User: How does a binder cover a surface where greasy helical side chains sit among both acidic and basic ones? The target is cytochrome b-c1 complex subunit 7 from Pezizales.

Target sequence: MSLAPVKNMLQKVWSTRTGSILREKYKDLAGYRKIGLLGDDLISEEDPVVQQALKRLPPKASYDRVYRMRRAMQCSLSHTLLPPNEQTKPEEDIPYLQPYINELLREKAEREELDALSKRK

Starting nanobody: EVQLVESGGGLVQPGGSLRLSCAASGRTSSLGFFGWFRQAPGQEREFVALIDTNIDITDYSDSAKGRFTISRDNAKNTVYLQMNSLKPEDTGVYFCAAKKSVSSLTDYWGQGTQVTVSS

Modelled complex:
């Protein structure tokens, strides 16, 4: 029996209502905005779906993401925060990557549905 | 649990070239970014170059742009810094860094490799 379905189930549980609510609140409390990051910058790139989503980003979004990471690493190196006027504002904290992740998950579900129809014959 | 090991430093004359390597080992699958930073004697560490390992988008400091190139191998576990047209002000310890995309607070650093540019 493959471990992939169990791993996918665990990832789905982590993204369910309770897990997502707690992670979002702690992301705000953890201060990623103080070093200029967006919430979606924290999404793990380990997941192949996330890696595919990153490749779908518009060029400007991809370049801006690299810049934010450079700036965050400089903050960590200096043990400092950005000046308050440069910190991420709530209205700037757009879930820019999640729509692409959702798109890929829908495409996977459509493929599985088509495969199931093939087996009905 | 991630270890970064730099190599390729040394003594070189002005105008010369060096290629630094950073080998990552351990739980490297979560690393989304690699970078190079340097520290001259008596100064703070400063940014040199950064690469996103999934889409190969790079960024460089003003002092590195045009002279240095960051790249990676196909396995995404070794990152390089090709340094050309070296100047005495490039002298310092060069550190490899990696950032885990899951947490903004998790940065990994190597121990550094010395680069000396002098006549």

Advisor: It must bury nonpolar groups without stranding charges. The target's helices offer Val66, Met69, Met73 and Leu77 alongside Arg65 and Arg70, while a loop carries Glu45 and Glu46. Every structure here, and every rise, fall or tie in binding, is a computed estimate, not a measurement. Numbering is sequential along each chain, without an antibody scheme.

User: Any binding penalty from T28S, in the nanobody's CDR1?

Advisor: None; the prediction is a gain, so this variant becomes the running best. Neither threonine nor serine holds steady contact with the target. Elsewhere, binder Val102 picks up target Leu42 and Ile43, while binder Ser29 loses its hydrogen bond to target Glu46. Any benefit seems indirect.

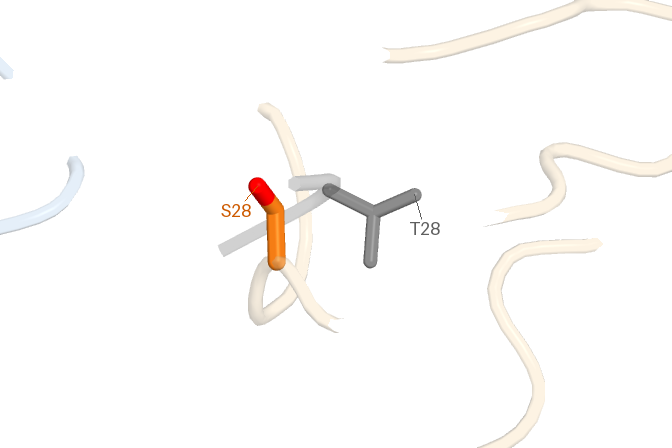
T28S, with the old binder overlaid on the new pose, old side chain gray and new orange; target residues, blue in close-ups, are too distant to appear. In every panel, a dashed line is a polar contact in that particular model; the text goes by what most predictions agree on, which may be fewer bonds.

User: Should L31F be considered a gain-of-binding variant?

Advisor: No, it loses predicted binding and is dropped. This CDR1 position makes no lasting target contact with either side chain. Binder Val102 leaves target Ile43 and Ser44, but binder Lys100 gains a salt bridge to target Glu46, so the contacts offer no clear explanation.

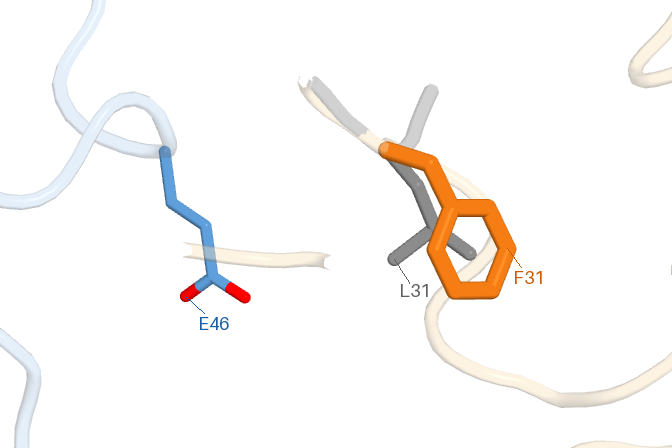
L31F with target Glu46.

User: True or false: the I55V variant binds less tightly than the running best does.

Advisor: False; it is predicted to bind more tightly and becomes the running best. In CDR2, isoleucine rests against target Leu54 and Lys55. Valine, one carbon smaller, keeps only Lys55, and neighboring binder Asn54 takes over Leu54. The smaller group may let the loop settle better.

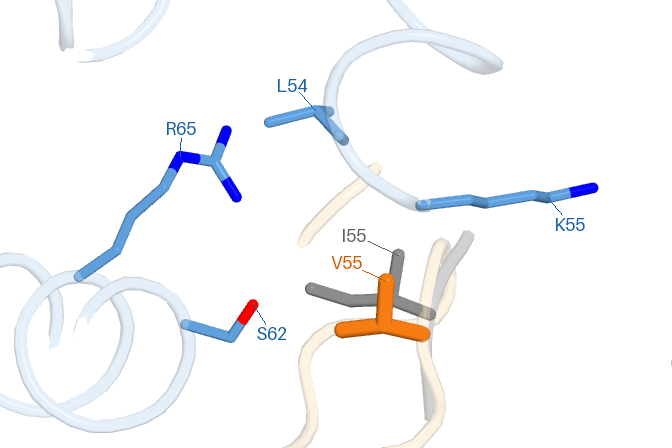
I55V with target Leu54, Lys55, Ser62 and Arg65.

User: Consider I57F with V102G. Does the pair raise, lower, or preserve binding?

Advisor: It roughly preserves computed binding, so the running best stands. In CDR2, the phenylalanine keeps target Ser62 and Tyr63 but trades Val66 for Pro59. In CDR3, glycine gives up valine's packing against target Leu37, Asp41, Leu42 and Met69, forming a backbone hydrogen bond with Leu42 instead. Opposing effects could be hidden here.

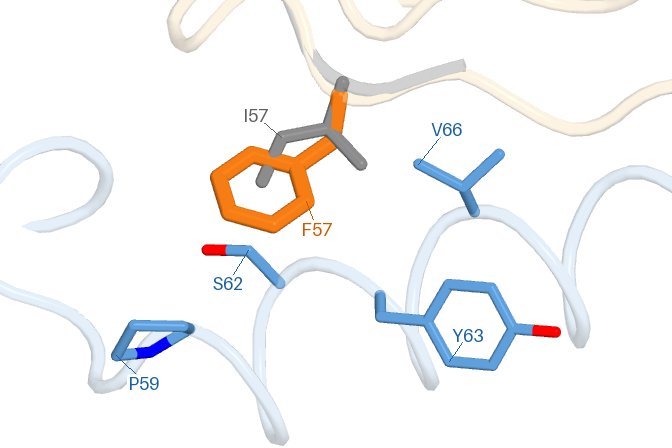
I57F with target Pro59, Ser62, Tyr63 and Val66.

User: True or false: L105E would cost the binder some binding.

Advisor: False; modelled binding is retained, and the running best is unchanged. This CDR3 leucine only grazes target Ser76, and glutamate finds no steady partner. A charge is probably tolerated because the position is peripheral.

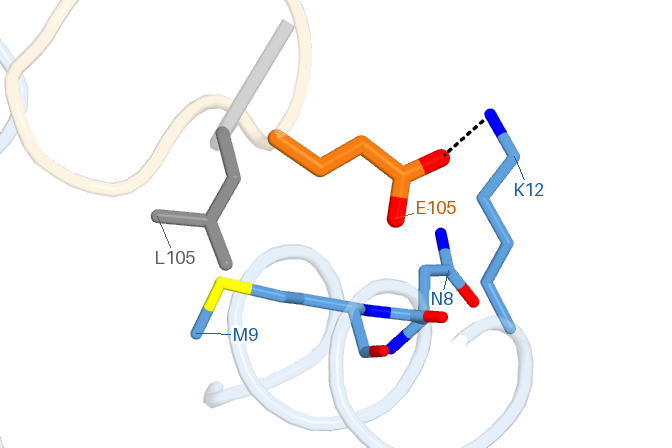
L105E, old binder overlaid on the new pose, with target Asn8, Met9 and Lys12.

User: Any binding penalty from L50V with D59W?

Advisor: Yes, a large predicted penalty, and both are discarded. Binder Leu50 in CDR2 spans target Val66, Met69 and Arg70, whereas valine reaches only Arg70. Tryptophan lies against target Val66 and Tyr67 but forfeits binder Asp59's salt bridge to Arg70. Thinner packing, lost charge pairing or added bulk could each contribute.

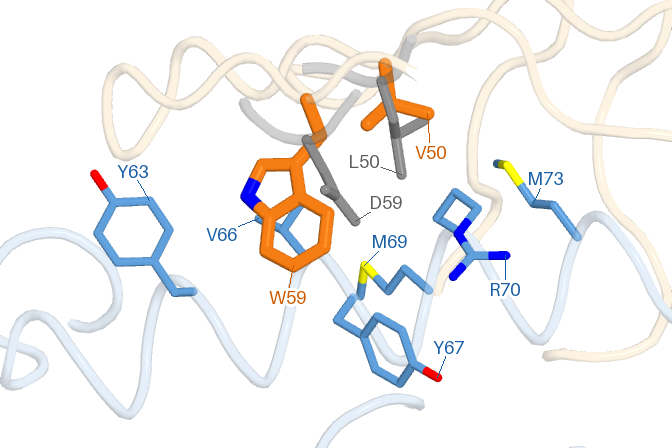
L50V and D59W with target Tyr63, Val66, Tyr67, Met69, Arg70 and Met73.

User: Should D59T be considered a gain-of-binding variant?

Advisor: No, it is predicted to be neutral and is not adopted. Threonine replaces the salt bridge with a hydrogen bond to target Arg70, and packs against that residue and Val66. The negative charge therefore seems dispensable when a small polar group still engages the arginine.

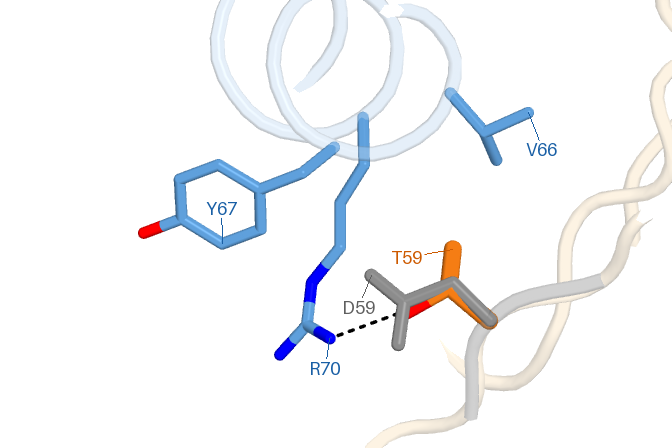
D59T with target Val66, Tyr67 and Arg70.

User: True or false: with I57F alone, the variant binds less tightly than the running best.

Advisor: True, far less tightly in the prediction, so isoleucine stays. The ring again reaches target Pro59 at the expense of Val66. Since the same exchange is tolerated alongside V102G, its cost appears to depend on the rest of the binder, in a way these contacts don't reveal.

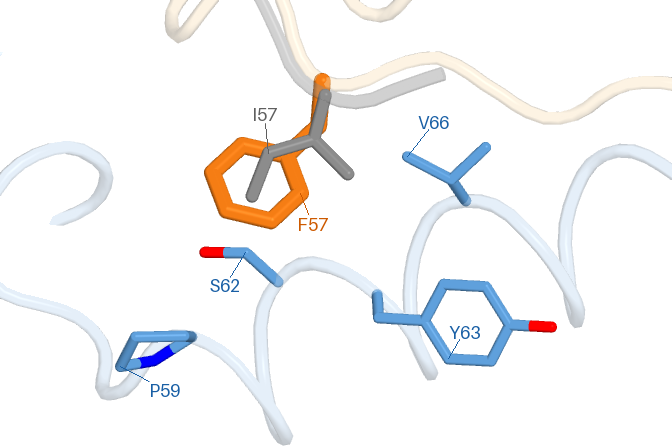
I57F with target Pro59, Ser62, Tyr63 and Val66.

User: Consider V55F. Does it raise, lower, or preserve binding?

Advisor: It sharply lowers predicted binding and is rejected. Phenylalanine adds target Leu54 to valine's contact with Lys55, yet binder Leu50 loses target Val66 and binder Val102 loses target Leu42. With valine also outperforming isoleucine, bulk here plausibly disturbs how the wider interface sits.

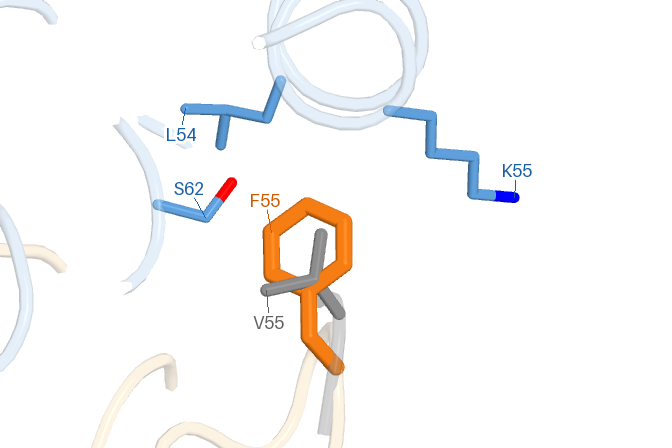
V55F with target Leu54, Lys55 and Ser62.

User: True or false: D52N would cost the binder some binding.

Advisor: True, computed binding falls, so aspartate stays. Binder Asp52 in CDR2 forms a salt bridge with target Arg65 while sitting near the like charge of target Glu45. Asparagine turns that repulsion into a hydrogen bond but surrenders the bridge, which is apparently worth more.

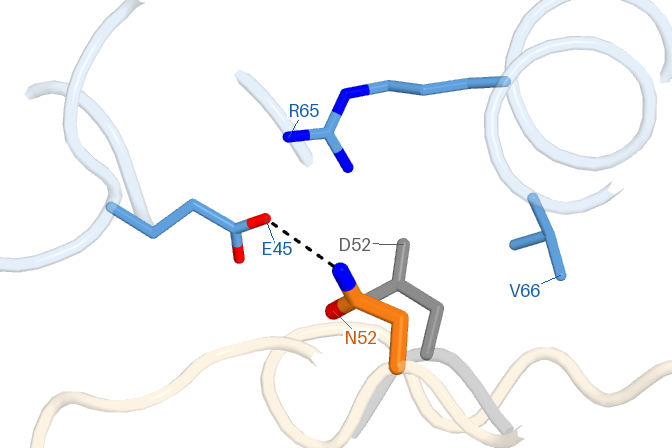
D52N with target Glu45, Arg65 and Val66.

User: Any binding penalty from V55W with K100R?

Advisor: Yes, a heavy one is predicted, and neither is kept. Tryptophan stays against target Lys55 and hydrogen-bonds to its backbone, but binder Asn54 loses its bond to target Glu45. In CDR3, arginine merely brushes Glu45 and Glu46, where lysine had a salt bridge to Glu46. This pair alone cannot assign the blame.

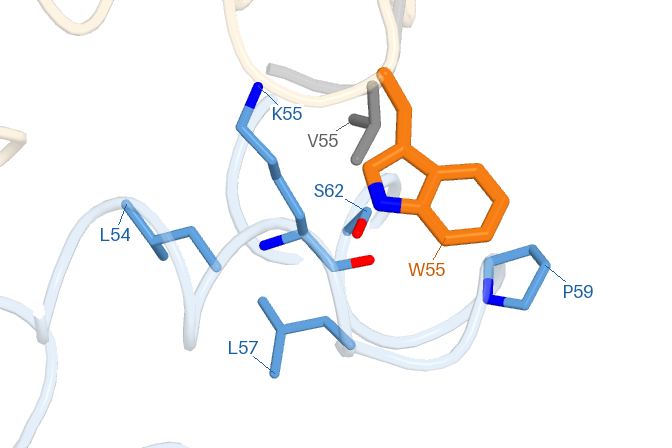
V55W, old binder overlaid on the new pose, with target Leu54, Lys55, Leu57, Pro59 and Ser62.

User: Should K100R by itself be considered a gain-of-binding variant?

Advisor: No, modelled binding is about level, and lysine remains. The packing and salt bridge with target Glu46 again shrink to a glancing touch, at no evident cost. That points to the tryptophan as the likely problem in the previous pair.

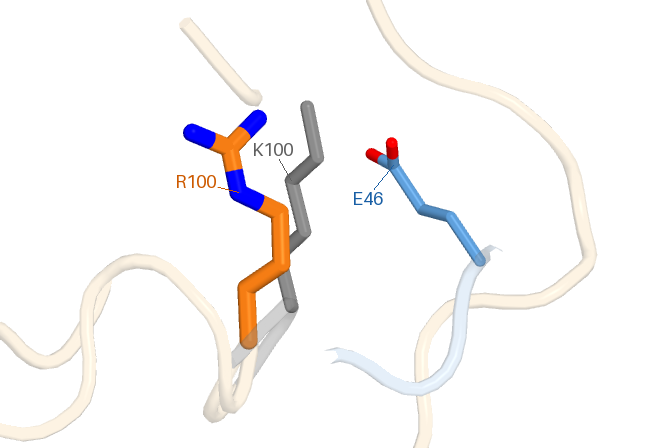
K100R with target Glu46.

User: True or false: the L105T variant binds less tightly than the running best.

Advisor: False; predicted binding is roughly equal, so nothing is carried forward. Threonine, like leucine, only skims target Ser76. With glutamate also tolerated, this side chain seems to contribute little.

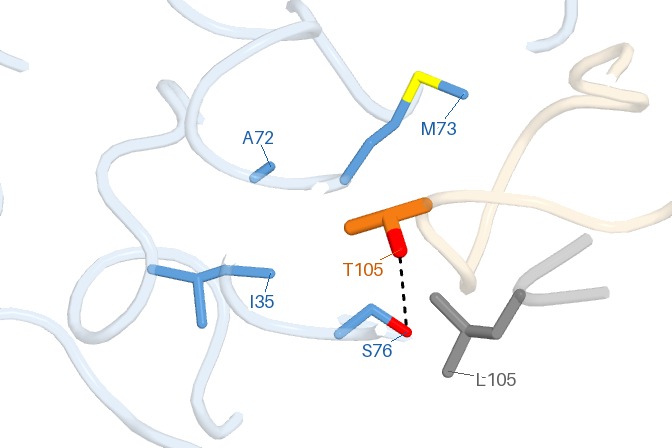
L105T, old binder overlaid on the new pose, with target Ile35, Ala72, Met73 and Ser76.

User: Consider N54S. Does it raise, lower, or preserve binding?

Advisor: It lowers computed binding, so CDR2 keeps its asparagine. Both side chains hydrogen-bond to target Glu45 and pack against target Leu54. The shorter serine may do so with poorer geometry, but the contacts themselves don't account for the loss.

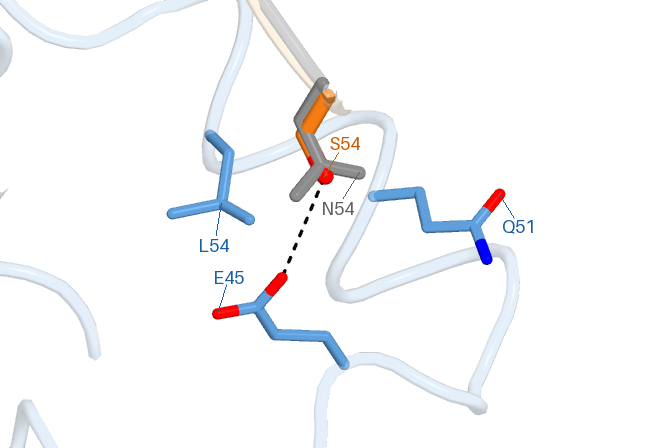
N54S with target Glu45, Gln51 and Leu54.

User: True or false: F33Y would cost the binder some binding.

Advisor: True, much of it in the prediction, and the replacement is dropped. Binder Phe33 in CDR1 lies against target Arg65, Val66 and Met69. Tyrosine keeps Met69 and hydrogen-bonds to target Glu45 and Arg65, but loses the packing on Arg65 and Val66. Satisfying the hydroxyl may pull the ring from its nonpolar seat.

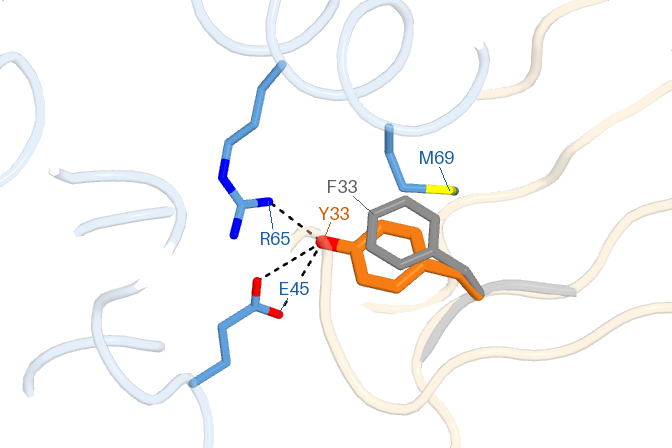
F33Y with target Glu45, Arg65 and Met69.

User: Any binding penalty from S30Y with F33W?

Advisor: None; a gain is predicted, and this variant becomes the running best. Binder Ser30 touches only target Glu46, whereas tyrosine also covers Glu45 and Gln51 and hydrogen-bonds to Glu45. Tryptophan bonds to Glu45 too, while keeping the packing on Arg65, Val66 and Met69, unlike Tyr33. Binder Val102 and Ser103 also gain hydrogen bonds to the target loop. Neither replacement can be credited separately.

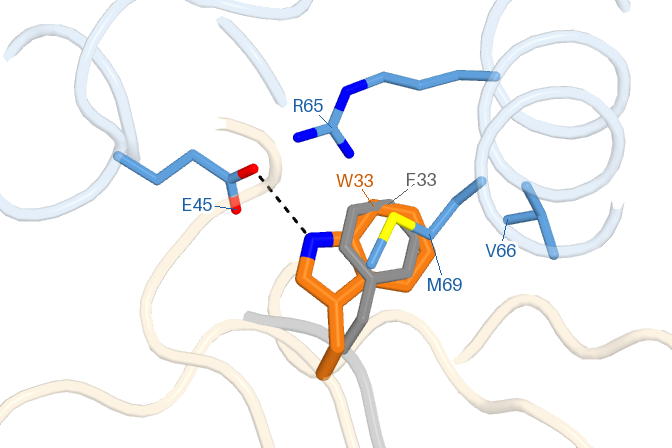
F33W with target Glu45, Arg65, Val66 and Met69.

User: Should I57F with D107S be considered a gain-of-binding variant?

Advisor: No, it is computed as neutral, and the running best holds. Phenylalanine once more swaps target Val66 for Pro59, while CDR3 position 107 has no steady contact before or after. Either the serine or the altered CDR1 might explain why the ring is tolerated here.

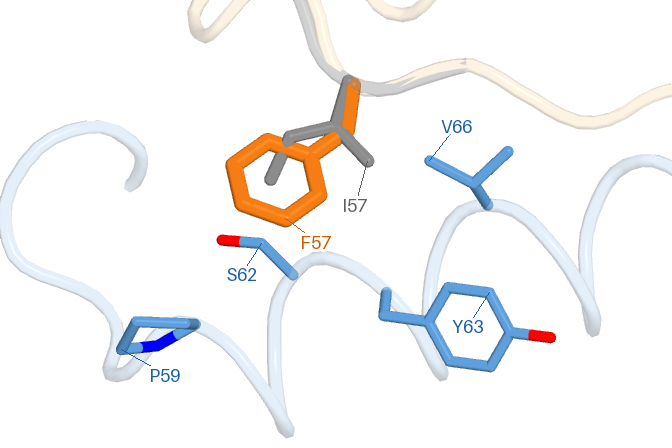
I57F with target Pro59, Ser62, Tyr63 and Val66.

User: True or false: the V102G variant binds less tightly than the running best.

Advisor: False; predicted binding is about the same, and valine stays. Its packing on target Leu37, Asp41 and Met69 fades to light contact, and its backbone bond to Glu45 disappears. Binder Asn54 gains a bond to Glu45 as binder Tyr30 loses one. Valine's side chain appears inessential.

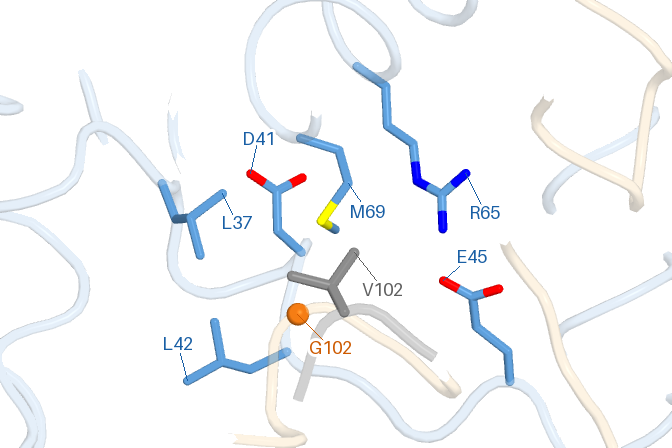
V102G with target Leu37, Asp41, Leu42, Glu45, Arg65 and Met69.

User: Which design comes out best, and what does this target want?

Advisor: The best carries T28S, S30Y, F33W and I55V. It is predicted to bind far better than the starting nanobody, with a confidently modelled interface.

Its sequence: EVQLVESGGGLVQPGGSLRLSCAASGRSSYLGWFGWFRQAPGQEREFVALIDTNVDITDYSDSAKGRFTISRDNAKNTVYLQMNSLKPEDTGVYFCAAKKSVSSLTDYWGQGTQVTVSS

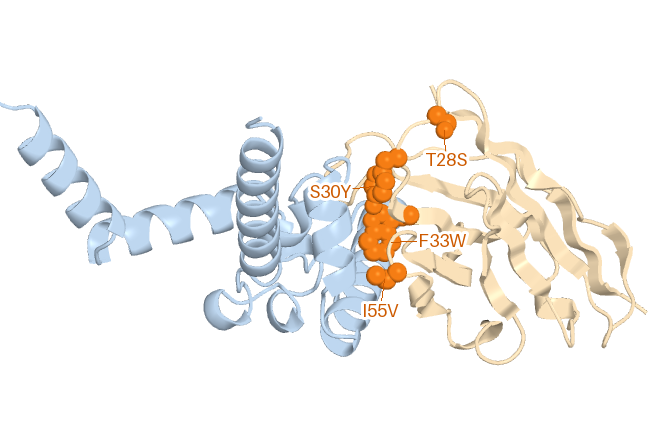
The whole final complex, target pale blue and binder pale orange, with side chains that differ from the start as orange spheres.

The predictions favor an aromatic at binder position 33 that stays seated on target Arg65, Val66 and Met69, best seen as Trp33 paired with Tyr30, both bonding to target Glu45. In CDR2 they favor acidic Asp52 against target Arg65, asparagine over serine at 54, compact valine at 55, and aspartate or threonine at 59 facing target Arg70. Binder Leu50 and Ile57 supply aliphatic packing along that helix. Framework Phe37, Phe47 and Trp109 cover target Met73, Gln74 and Leu77, though their importance is untested. Binder positions 100, 102 and 105 tolerate the replacements tried.

The predictions argue against aromatics at binder position 55, phenylalanine at 31, tyrosine at 33, neutralizing Asp52, and combining L50V with D59W. Phenylalanine at 57 is risky and never brings a predicted gain. New hydrogen bonds look most useful when existing packing and the salt bridge to target Arg65 survive.